Q: The target is the probable ribonuclease FitB: MYRYLFDTNIVSELYKLRNDKMDVNVRQWLRGVNPSQTNISCITLSEIKTGILLKARKDKEQSDRLNDWFENNVLKAYQTKAFVVNNDIALLASEYHIPNKMDLNDAYIAATAKYHNLILVTRNTKDFIRCDVRLFNPFETA

The starting minibinder is: MFEERLNKFSEEDKKAFFKLAKKIGATEEEIRKAVEELAEETGYPKIVPYWIVFLYLEKKKEEAQQ

A: Every structure and outcome here is a prediction, with no binding measurements behind it.

Q: The first round is D13P. In binder helix 2, Asp13 forms a salt bridge with target Arg18 and a hydrogen bond with Asn73, while lying near the like-charged Asp68. How does proline fare?

A: It is disfavored by the calculation, so Asp13 stays. No reliable binding pose emerges. Proline cannot make those polar contacts and may also disturb the helix.

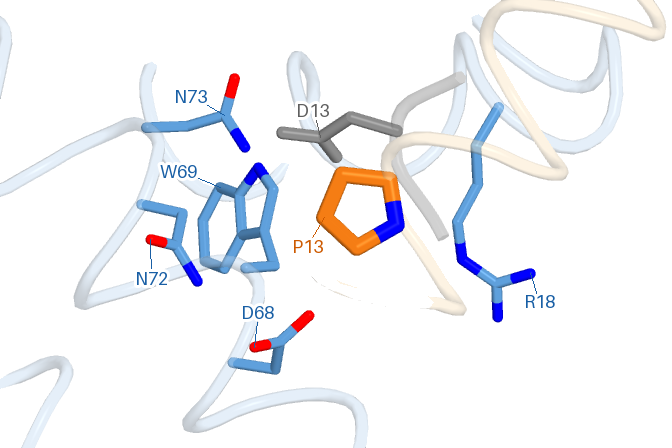
D13P beside target Arg18, Asp68 and Asn73, with the old side chain gray, the new one orange and target residues blue. In every panel, a dashed line is a polar contact in that particular model; the text counts only contacts that most of the models share.

Q: What about L38R/T42Y? Both positions are in binder helix 3, and neither touches the target consistently.

A: The calculation favors the pair, and this variant becomes the parent sequence. Tyr42 rests against target Pro35, while Arg38 grazes Val33 and Pro35. The added contact may help, but neither substitution can be credited alone.

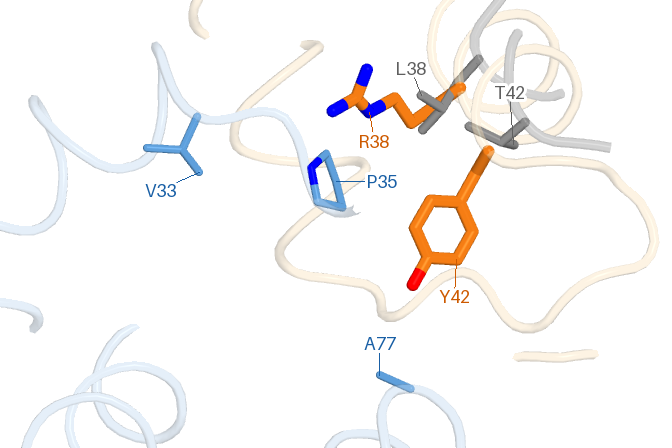
L38R/T42Y with target Val33, Pro35 and Ala77.

Q: Glu58, in binder helix 4, forms a salt bridge with target Arg27. What does E58Q do?

A: It is strongly disfavored, and the binder cannot be placed with confidence. Glutamine is similar in size but neutral, which suggests that the negative charge matters.

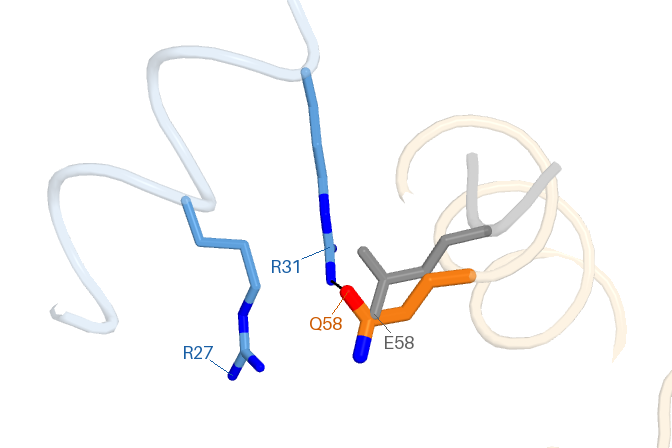
E58Q with target Arg27 and Arg31.

Q: I47V shortens a binder loop residue that leans on target Lys76. What happens?

A: The calculation disfavors it. Valine still reaches Lys76, but binder Ser10 loses contact with target Asn72. Isoleucine's extra carbon may help seat this part of the binder.

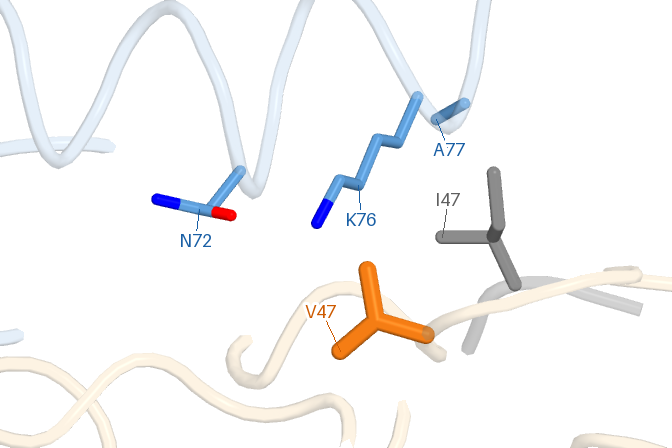
I47V with target Asn72, Lys76 and Ala77.

Q: In binder helix 2, Glu12 lies against target Asp68. How does E12L compare?

A: Leucine is favored and joins the parent sequence. It contacts target Arg18, Arg65 and Asp68. Elsewhere, binder Pro49, Tyr50 and Trp51 gain contacts, while Leu55 loses target Leu17. Leucine probably avoids repulsion from Asp68 while covering the carbon portions of the charged side chains.

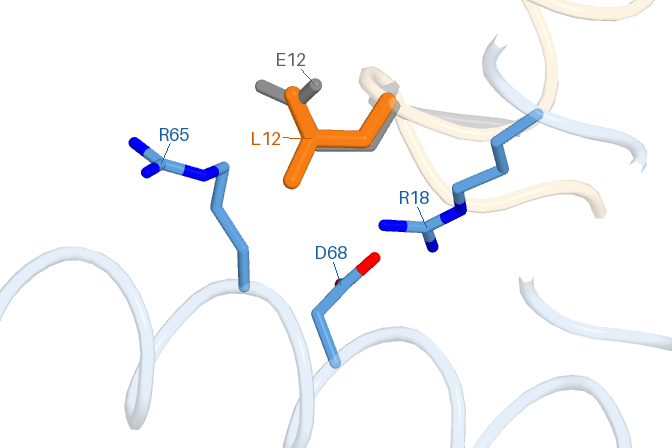
E12L with target Arg18, Arg65 and Asp68.

Q: Ser10, in a binder loop, hydrogen-bonds to target Asp68 and touches Asn72. What follows from S10H?

A: This substitution is heavily disfavored. Histidine hydrogen-bonds to Asn72 instead, the binder shifts, and its Leu12 loses target Arg18, Arg65 and Asp68. The ring is probably too bulky for the space serine occupies.

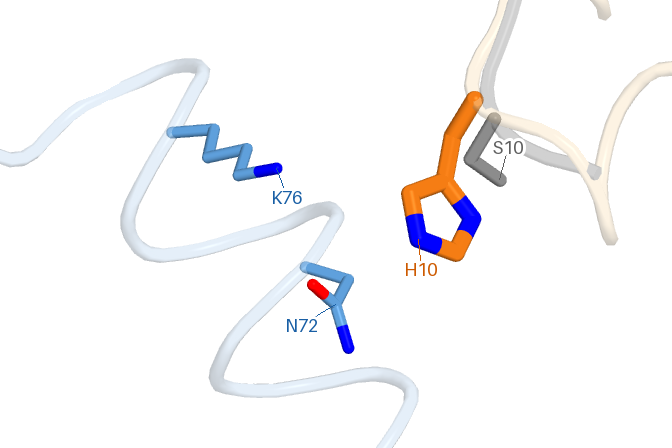
S10H with target Asn72 and Lys76, the old binder laid onto the new pose.

Q: D13Y/I47D changes both binder Asp13, the partner of target Arg18 and Asn73, and Ile47, which meets target Lys76. What is the result?

A: The calculation strongly disfavors the combination and gives no dependable pose. Losing the salt bridge, the nonpolar loop contact or both could be responsible; the effects cannot be separated.

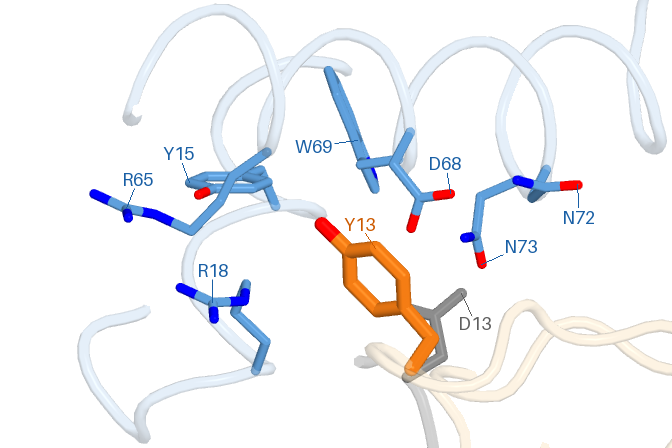
D13Y with target residues including Arg18, Asp68 and Asn73.

Q: Binder Pro49 sits in the loop just before helix 4, against target Asn73 and Ala77. What about P49S?

A: Serine is disfavored by a wide margin. It only brushes Asn73, and binder Trp51 loses its packing against that residue, although new contacts appear elsewhere. Proline's rigid ring may hold the loop in a shape that fits the target.

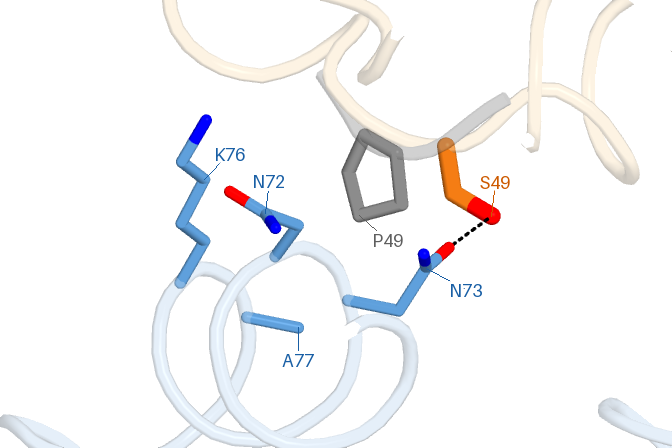
P49S with target Asn72, Asn73, Lys76 and Ala77.

Q: Leu20, in binder helix 2, nestles against target Leu17 and Asp20. How does L20V do?

A: It is strongly disfavored. Valine makes only glancing contact with target Leu17 and Arg18, and the pose moves, separating binder Leu12 from Arg18 and binder Pro49 from target Asn73. Valine likely lacks the reach, and its branching near the backbone suits helices less well.

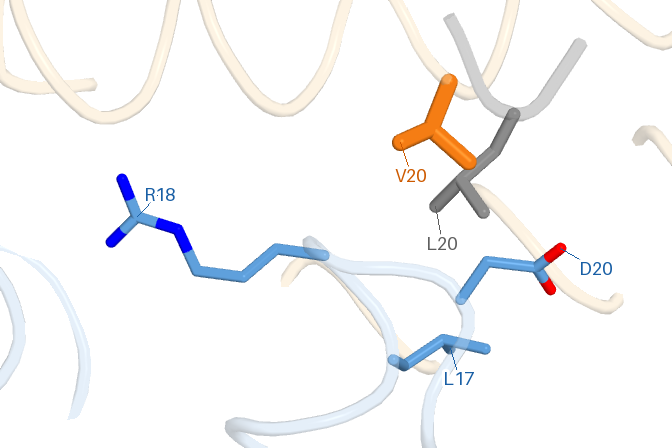
L20V with target Leu17, Arg18 and Asp20.

Q: And P49K/L55Y? Binder Pro49 touches target Asn73 and Ala77, while Leu55, in helix 4, touches target Leu30 and Arg31.

A: The pair is sharply disfavored, with no trustworthy pose. A loosened loop or crowding by tyrosine could explain it, but this round isolates neither.

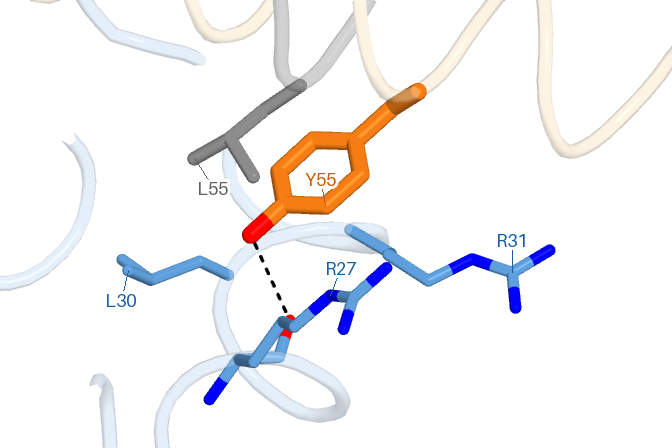
L55Y with target Arg27, Leu30 and Arg31.

Q: Glu62, in binder helix 4, forms a salt bridge with target Arg31. What does reversing the charge with E62R do?

A: The reversal is favored by the calculation and is carried forward. Arg62 lies against Arg31, bringing like charges together. Arginines can stack, but the contacts do not explain why this outranks a salt bridge.

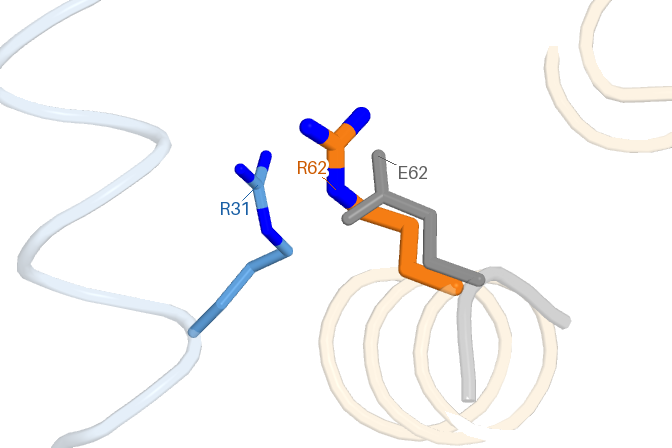
E62R with target Arg31.

Q: Arg5, in binder helix 1, has no lasting contact with the target. How does R5V fare?

A: The calculation favors valine, which enters the parent sequence. It makes no consistent target contact either, so the interface offers no explanation.

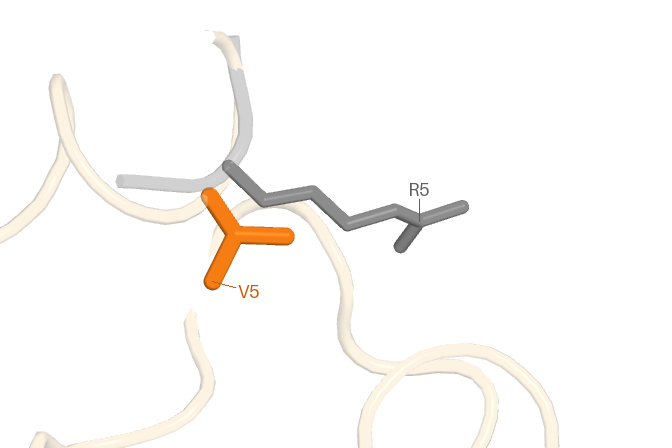
R5V, with no target residue close enough to be drawn.

Q: P49I puts isoleucine in place of the binder loop proline that meets target Asn73 and Ala77. How does that turn out?

A: It is heavily disfavored, and no convincing pose is found. A nonpolar side chain alone appears insufficient; proline's compact shape and backbone constraint probably matter.

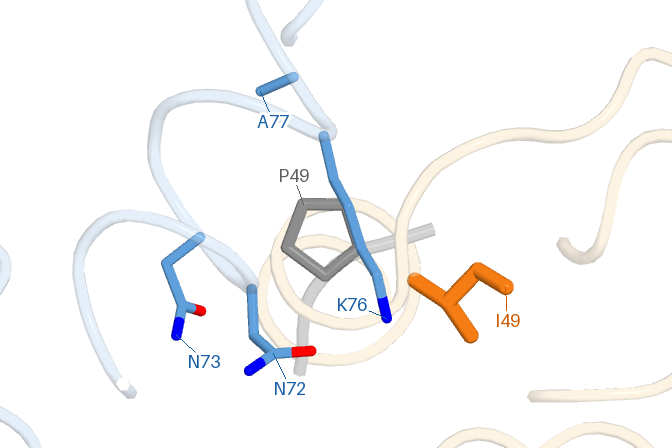
P49I with target Asn72, Asn73, Lys76 and Ala77, the variant laid onto the earlier design's pose.

Q: Binder Glu58 now forms salt bridges with target Arg27 and Arg31. What happens with E58Y?

A: Tyrosine is strongly disfavored. It touches both arginines but cannot form salt bridges, and binder Leu55 loses Arg31. As with glutamine, the missing negative charge is the likely cause.

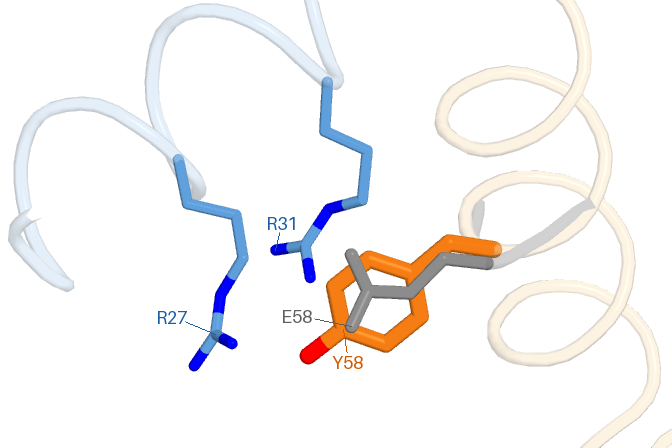
E58Y with target Arg27 and Arg31.

Q: Lys8, in binder helix 1, hydrogen-bonds through its backbone to target Lys76. What about K8E?

A: Glutamate is favored and becomes part of the parent sequence. The backbone bond persists, with no new contact to explain the gain. A negative charge may simply suit the neighborhood of Lys76 better than a positive one.

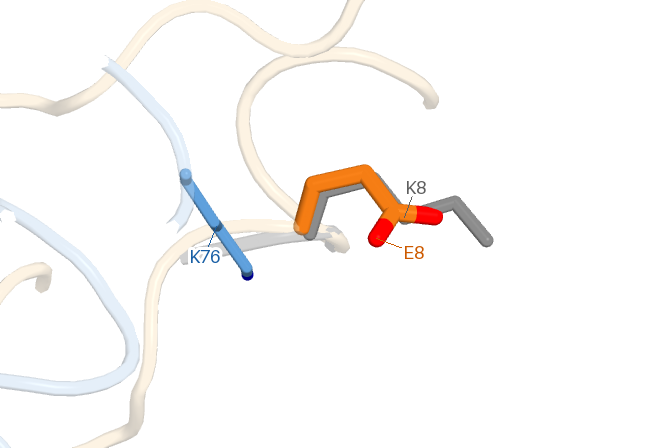
K8E with target Lys76.

Q: How does P49N compare with the binder's proline, which still rests on target Asn73 and Ala77?

A: The calculation disfavors it. Asparagine only skims target Asn72, Asn73, Lys76 and Ala77. Binder Val48 gains a backbone hydrogen bond to Lys76, but Trp51 loses its packing against Asn73, as it does with serine. Again, the loop probably fits best with proline.

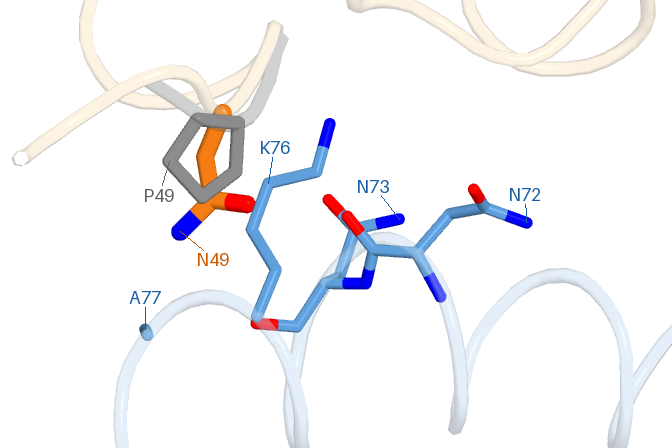
P49N with target Asn72, Asn73, Lys76 and Ala77.

Q: Lys23, in binder helix 2, lies against target Asp20 and forms a salt bridge with it. What does K23R do?

A: Arginine is disfavored. It keeps both the packing and the salt bridge, so the contacts leave the preference for lysine unexplained.

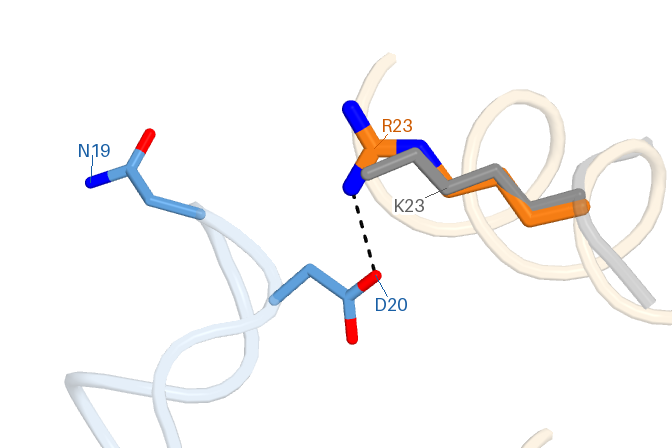
K23R with target Asn19 and Asp20.

Q: Lys59, in binder helix 4, touches target Arg31. What comes of K59W?

A: The calculation strongly disfavors this substitution. Tryptophan hardly reaches Arg31, and binder Leu55 loses contact with it. The large ring may disturb the fit of helix 4.

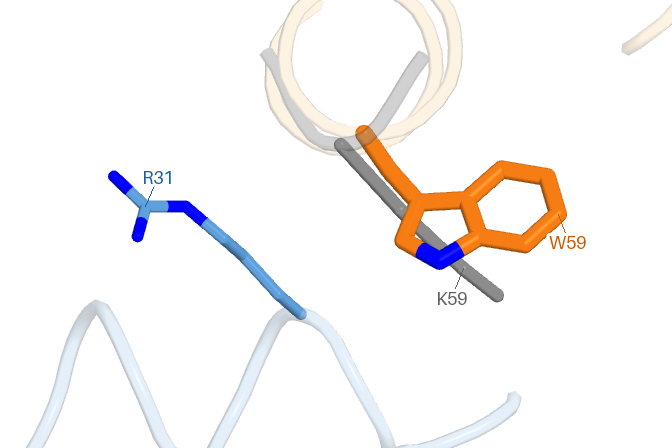
K59W with target Arg31.

Q: Which design ranks highest overall?

A: The one carrying R5V/K8E/E12L/L38R/T42Y/E62R. It is strongly favored over the start, and its interface is predicted with confidence. Its sequence is: MFEEVLNEFSELDKKAFFKLAKKIGATEEEIRKAVEERAEEYGYPKIVPYWIVFLYLEKKKREAQQ

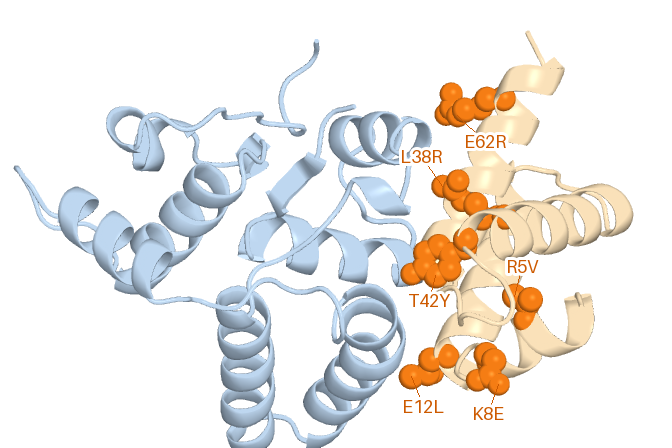
The whole final complex, with the target pale blue, the binder pale orange and side chains that differ from the start as orange spheres.

Q: What does this target want from a binder?

A: The predictions favor an interface carried by binder helices 2 and 4 and the loops before them. Its largely nonpolar center uses binder Leu20, Tyr50, Trp51, Phe54 and Leu55 to cover target Leu14, Leu17 and Leu30, although the three aromatics are never varied. Beside it, the binder does best with rigid Pro49 and with Ile47 against target Lys76.

Around that center, the predictions favor binder Asp13 opposite target Arg18, binder Lys23 opposite target Asp20, and acidic binder Glu58 facing target Arg27 and Arg31. Near target Asp68, they prefer small, hydrogen-bonding Ser10 and nonpolar Leu12 on the binder. Binder Arg38 and Tyr42 are favored as a pair by target Pro35, while binder Val5, Glu8 and Arg62 are preferred for less evident reasons.

The predictions argue against replacing Pro49 or Asp13, removing the charge at binder position 58, shortening the side chains at 20 and 47, and putting bulky rings at 10 or 59.